The target is a (2Fe-2S)-binding protein from Cyanophyceae: MTHSSNSQSKPSHPSRRSLLRYMAGGSLGAIAMVFSRPQPAAAQDLEELCSTFPQNSRCLDYLPGVQALDAAGEAIAVDAFLPTTTPGIPQPVQGLPNVTYLVIQEGPAIAPYGLRPVCPHRGCAVIWQADQNRFACPCHGSKFDAQGRVLRGPARKPLPLVTVVERQNQIRLVDRAPSIDPR

The starting design is a 70-residue minibinder: NEEIEEAERRFMRAAKERFLAIAKILERIMQAAGASPRQEYEVLKKVHKAIMAGARKRWRPIKELLEELQ

The two are predicted to dock like this:
Amino acid sequence: MTHSSNSQSKPSHPSRRSLLRYMAGGSLGAIAMVFSRPQPAAAQDLEELCSTFPQNSRCLDYLPGVQALDAAGEAIAVDAFLPTTTPGIPQPVQGLPNVTYLVIQEGPAIAPYGLRPVCPHRGCAVIWQADQNRFACPCHGSKFDAQGRVLRGPARKPLPLVTVVERQNQIRLVDRAPSIDPR
Amino acid sequence: NEEIEEAERRFMRAAKERFLAIAKILERIMQAAGASPRQEYEVLKKVHKAIMAGARKRWRPIKELLEELQ
């Protein structure tokens, strides 16, 4: 039997009884343990709608996914970023667990999809070769164009996609492919 | 064959444009009826899939015939 109440420099020692009442008084402890950072159901539904159909009028002020970051880890502002780009030259960005290549279209404009630099043949990382304007897989020699379409096998599928949404001067990255491959 | 691929790209792009035009009308209808974001998502997903899969299904036999002429 330890009567040592020594670490209670705070009058929170009745807190042991208060804590027990709290946990017994509603199973609030169990609720708290289940309640670790869930999203409200409406926010999850809006995330799914706006990640897939960003043109929907409910999505005009909704920011899906994560913000794209530059190599220094700073948020990318579209109006400052686009003038630094050249159509047809993919741009690496951070934000998702792995690097994403943005596809830059004429305008310049950011395409509504990005590329995962992962070869669909065996999963090797592909490398952008600026002097040849293509992605190359070092494992088995697959080549892909600036939109990630197959130029040379053995890969038989294009590079995997992520969803890209431009909104409120941000580039939003959603770690899911567009529902239809837009290439 | 580059021309067949270009025709295919234009065919599929037209299907996407048709979906976007229809989606704009459908979202107004659904919102006026009080649909939730979940309900809109499910409807739009089905319509999108139907239009795009239908376009691919219609294009496939045309592409096969064109390739046989090559």

The binder lays two helices against the site. At one end, its P37 and R38 meet target D45, while its E27, Q31 and E40 hydrogen-bond to target N56 and S57. In the middle, binder F19, Y41, L44, K45 and H48 surround the ring of target F53. At the far end, binder H48 and M52 rest on target I180. All structures here, and all gains, losses and ties in binding, are computed rather than measured.

## Trial 1: R28G+H48I

R28G+H48I, compared with the starting design, is predicted to enhance affinity. Binder position 48, on the second helix, touches target F53 and I180 before and after, and isoleucine plausibly suits these nonpolar neighbours better than polar histidine. Binder K16 also comes to rest on target I180. Position 28 has no lasting target contact in either form, though the trial cannot separate the swaps. Both are kept.

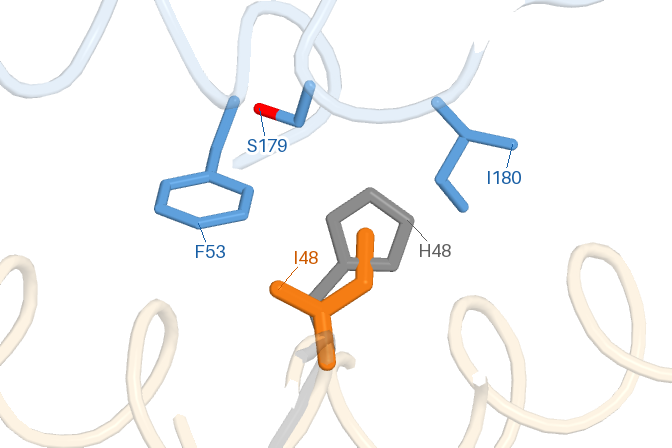
H48I beside target F53, S179 and I180, with the old side chain gray, the new one orange and target residues blue. Only one of the repeated predictions is pictured each time, with dashes for its possible hydrogen bonds; the description keeps to bonds found in a majority of the models.

## Trial 2: P37S

Relative to the best design so far, P37S is predicted to bind worse. Near the start of the second helix, proline lies against target D45, L46 and R58, whereas serine reaches only D45. The small polar side chain seems to give up useful nonpolar contact, and proline stays.

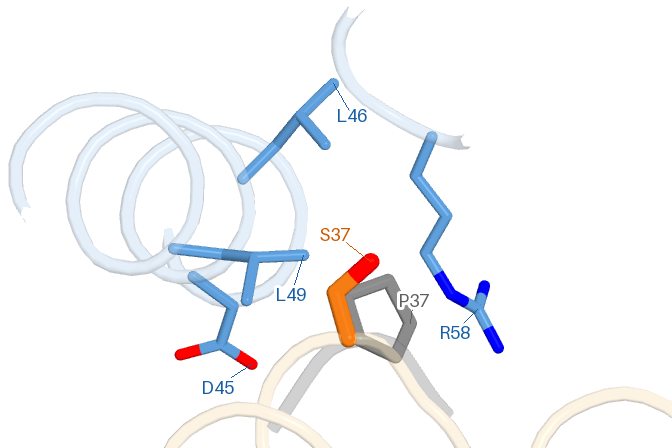
P37S with target D45, L46, L49 and R58.

## Trial 3: K16N

Against the best design so far, K16N wins on predicted affinity. Lysine and asparagine both touch target I180 from the first helix, so the contacts do not explain the gain. The swap is carried forward.

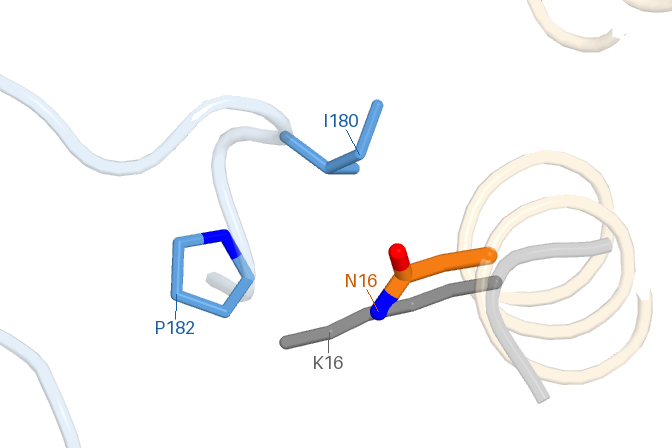
K16N near target I180 and P182.

## Trial 4: N16Y+I48E

N16Y+I48E is expected to leave affinity intact. Tyrosine covers target S179 as well as I180. Glutamate stays against target F53 but trades I180 for a hydrogen bond to S179. Elsewhere, binder R13 gains a hydrogen bond to the backbone of target R183, and binder R38 loses its salt bridge to target D45. Gains and losses may cancel, and neither swap is kept.

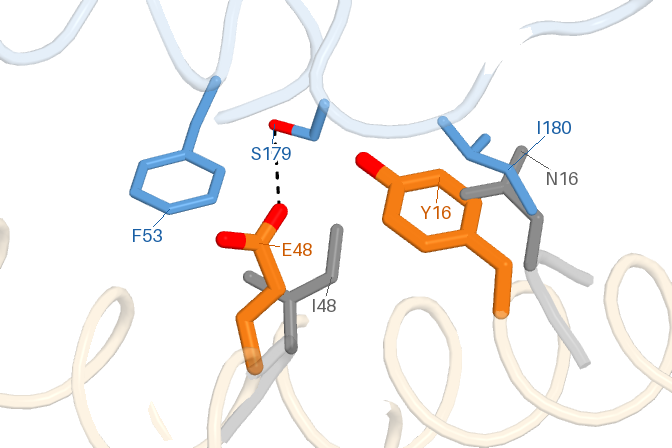
N16Y+I48E with target F53, S179 and I180.

## Trial 5: E27D+L44V

For E27D+L44V, the prediction is much worse binding. Each swap shortens a side chain by one carbon. On the first helix, aspartate still hydrogen-bonds to target S57 but loses glutamate's hold on N56. Valine still meets target F53, though it may fit less snugly than leucine and favors helices less. Either swap could be responsible, and both are dropped.

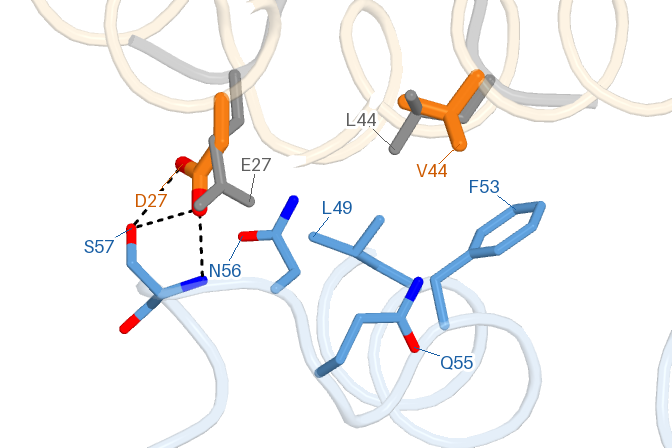
E27D+L44V among target L49, F53, Q55, N56 and S57.

## Trial 6: M52K

Carrying M52K, the modelled complex appears as stable as that of the best design so far. Lysine keeps methionine's contact with target I180, presumably through its hydrocarbon stem, and adds a hydrogen bond to the backbone of target S179. The extra bond brings no evident advantage, so methionine remains.

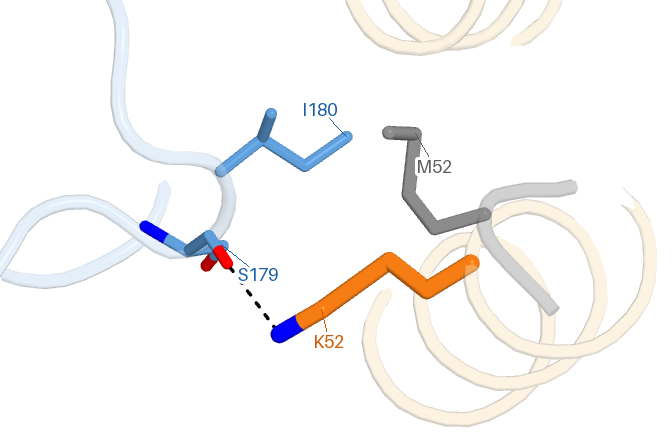
M52K beside target S179 and I180.

## Trial 7: P37I+R60K+L69Q

P37I+R60K+L69Q is predicted to enhance affinity over the best design so far. Isoleucine retains proline's contacts with target D45, L46 and R58 and also reaches L49. Binder positions 60 and 69 make no persistent target contact before or after. Fuller coverage of the target's leucines is thus a reasonable explanation, although no swap is tested alone. All three are kept.

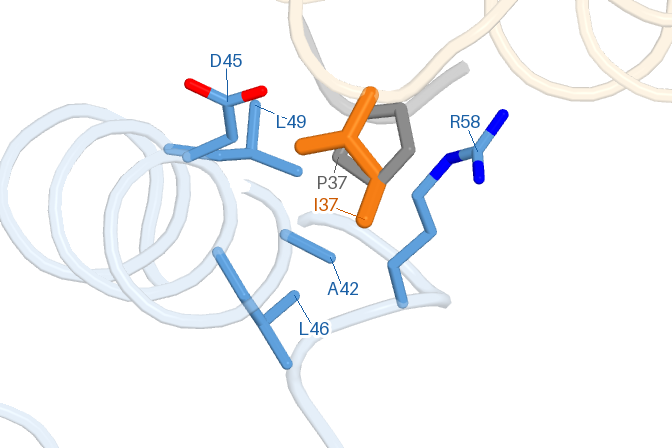
P37I with target A42, D45, L46, L49 and R58.

## Trial 8: R13M+F19L+I37W

Relative to the best design so far, R13M+F19L+I37W is expected to bind far worse. The variant cannot be placed reliably on the target, so its contacts are unknown. The swaps remove an arginine bonded to the backbone of target R183, take an aromatic partner from target F53, and put a bulky ring where isoleucine meets target L46 and L49. Any of these could hurt, and none is retained.

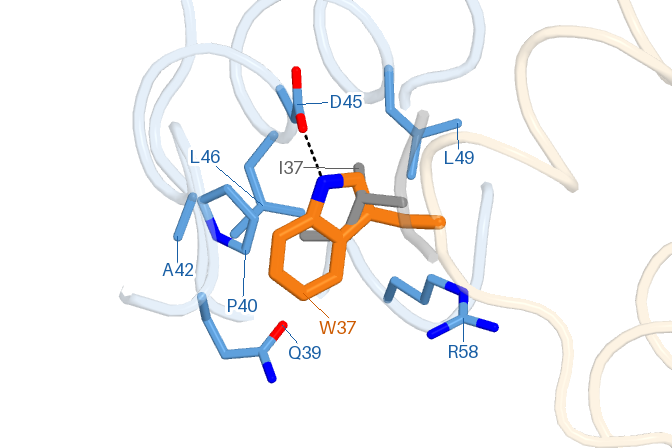
I37W with nearby target residues, including D45, L46, L49 and R58.

## Trial 9: L20S

Against the best design so far, L20S ties on computed affinity. This first-helix leucine only grazes target Q55, and serine finds no regular partner, which suggests that the position contributes little. Leucine stays.

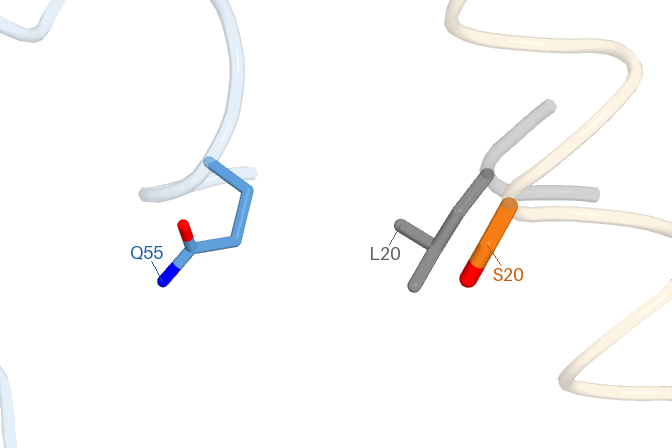
L20S near target Q55.

## Trial 10: L20R+E27D+Q31V

L20R+E27D+Q31V is expected to leave affinity about where it is. Arginine, like leucine, merely brushes target Q55. Valine gives up glutamine's hydrogen bond to target S57, but aspartate here bonds to both N56 and S57. E27D is therefore tolerable in this setting, hinting that the loss in trial 5 comes from L44V or the broken bond to target N56. None of the swaps is adopted.

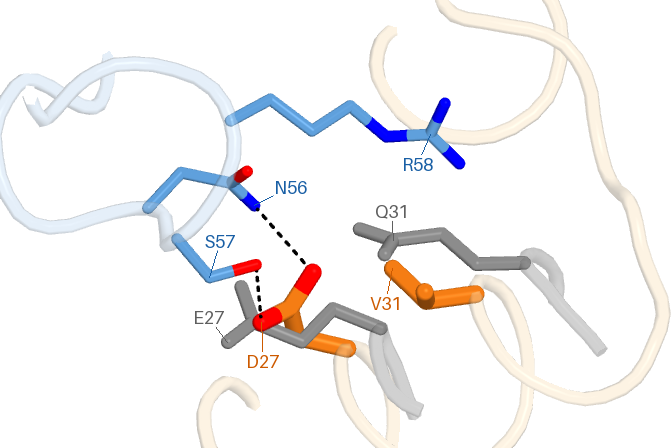
E27D+Q31V beside target N56, S57 and R58.

## Trial 11: N16G+I37Y

For N16G+I37Y, much weaker binding is the expected result. Glycine hardly reaches target I180, and tyrosine keeps only target D45 among isoleucine's partners. The binder shifts, its E27 losing the hydrogen bond to target N56 and its M52 leaving target I180. The ring may be too large for its place, or glycine may loosen the first helix. Both swaps are discarded.

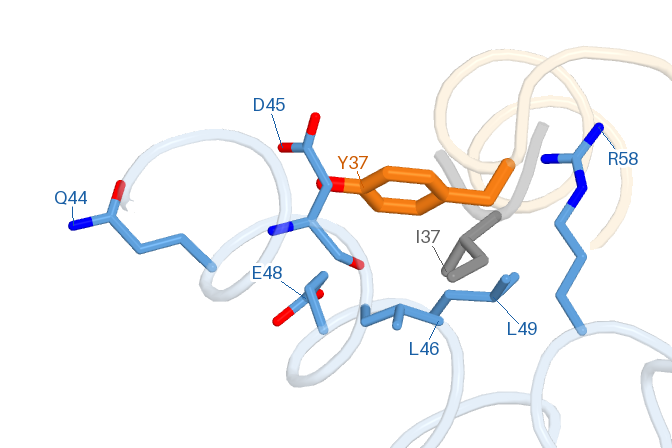
I37Y with target D45, L46, L49 and R58, the old binder overlaid on the new pose.

## Trial 12: I37P+Q39E+I48E

With I37P+Q39E+I48E, the computed complex appears as stable as that of the best design so far. Proline holds target L46 and R58 but releases D45 and L49, while binder position 39 has no steady partner either way. The glutamate at binder position 48 keeps target F53 and I180 and hydrogen-bonds to S179. That bond, with new ones from binder K24 and Q31 to target Q55 and N56, may offset the lost packing. The swaps are not kept.

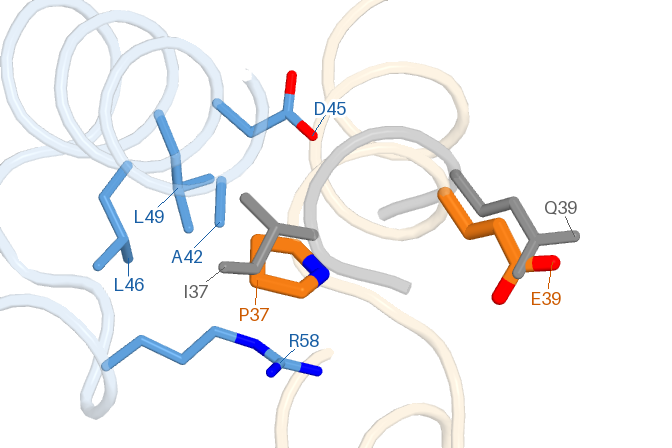
I37P+Q39E with target A42, D45, L46, L49 and R58.

## Trial 13: F19Y+L44V+K45F

F19Y+L44V+K45F, compared with the best design so far, is predicted to reduce affinity sharply. All three positions still touch target F53, with tyrosine adding target I180 and phenylalanine target T52. However, binder E27 loses its hydrogen bond to target N56. Both that loss and L44V recall trial 5, making them suspects without isolating a cause. The variant is set aside.

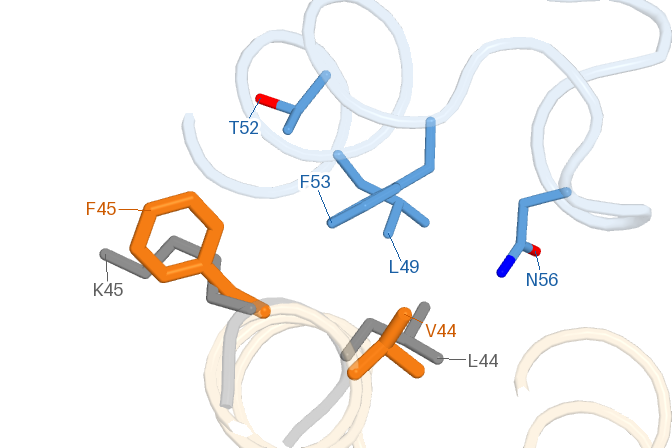
L44V+K45F among target L49, T52, F53 and N56.

## Trial 14: I37P+I48H

Relative to the best design so far, I37P+I48H is predicted to bind less well. Both swaps restore starting residues. Proline now touches only target R58, histidine leaves target F53 and I180 for S179, and binder K45 slips off target F53. Unlike in trial 12, no new hydrogen bonds appear, so the lost packing may go uncompensated. Both isoleucines stay.

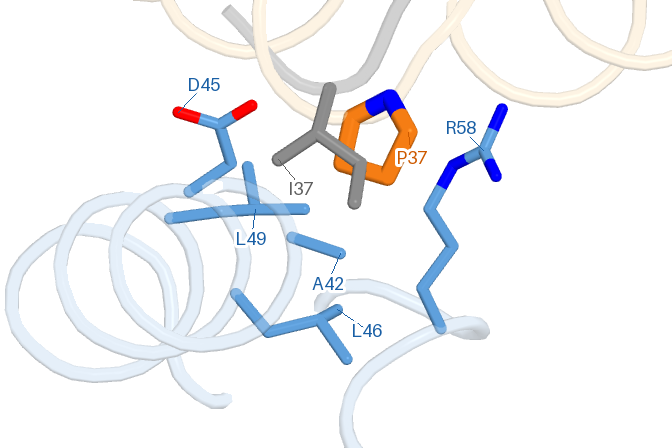
I37P beside target A42, D45, L46, L49 and R58.

## Trial 15: K45V

Against the best design so far, K45V ties on predicted affinity. Valine rests on target F53 as lysine does, suggesting that this second-helix contact does not need a positive charge. Lysine is retained.

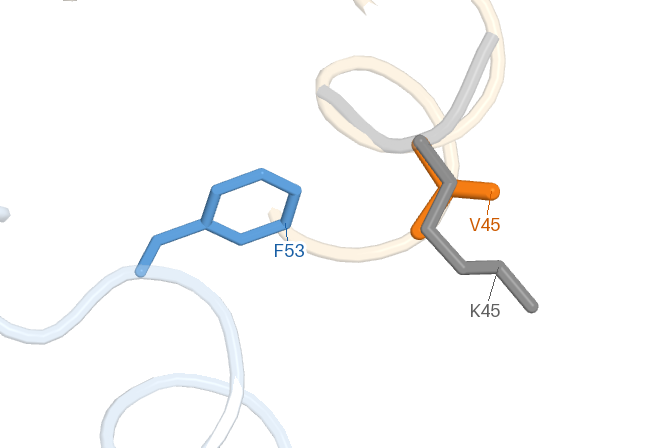
K45V beside target F53.

## The resulting design

The best design overall comes from trial 7: NEEIEEAERRFMRAANERFLAIAKILEGIMQAAGASIRQEYEVLKKVIKAIMAGARKRWKPIKELLEEQQ

It carries K16N+R28G+P37I+H48I+R60K+L69Q and is predicted to bind far better than the start, with a confidently modelled interface.

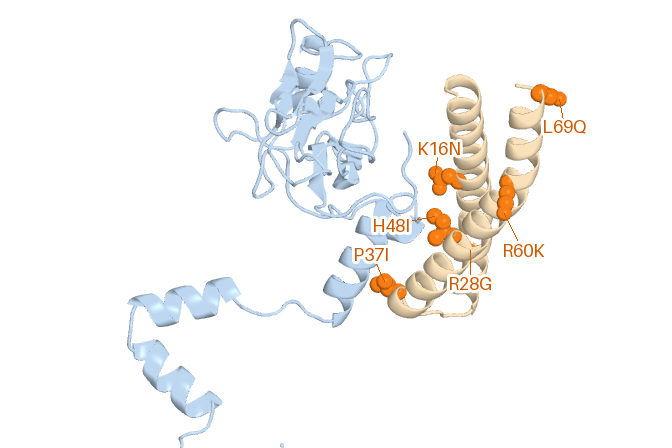
The whole final complex, with the target pale blue, the binder pale orange and side chains that differ from the start as orange spheres.

## What the target asks of a binder

The predictions favor medium-sized nonpolar side chains on the binder's second helix: isoleucine at 37 against target L46 and L49, and isoleucine at 48 between target F53 and I180. Glutamate at 48, bonding to target S179, is tolerated in the combinations tried. At binder position 16, asparagine is preferred to lysine.

The favored design also surrounds target F53 with the rings of binder F19 and Y41 and the aliphatic L44. Its E27 and E40 hydrogen-bond to target N56, and its R38 and E40 form salt bridges with target D45 and R58, although binder positions 38, 40 and 41 are never varied. Binder positions 20, 45 and 52 each accept a quite different side chain.

The predictions disfavor serine at binder position 37. Judging only from combined swaps, they also warn against large aromatics at 37, valine at 44, glycine at 16, and changes that break the hydrogen bond from binder position 27 to target N56.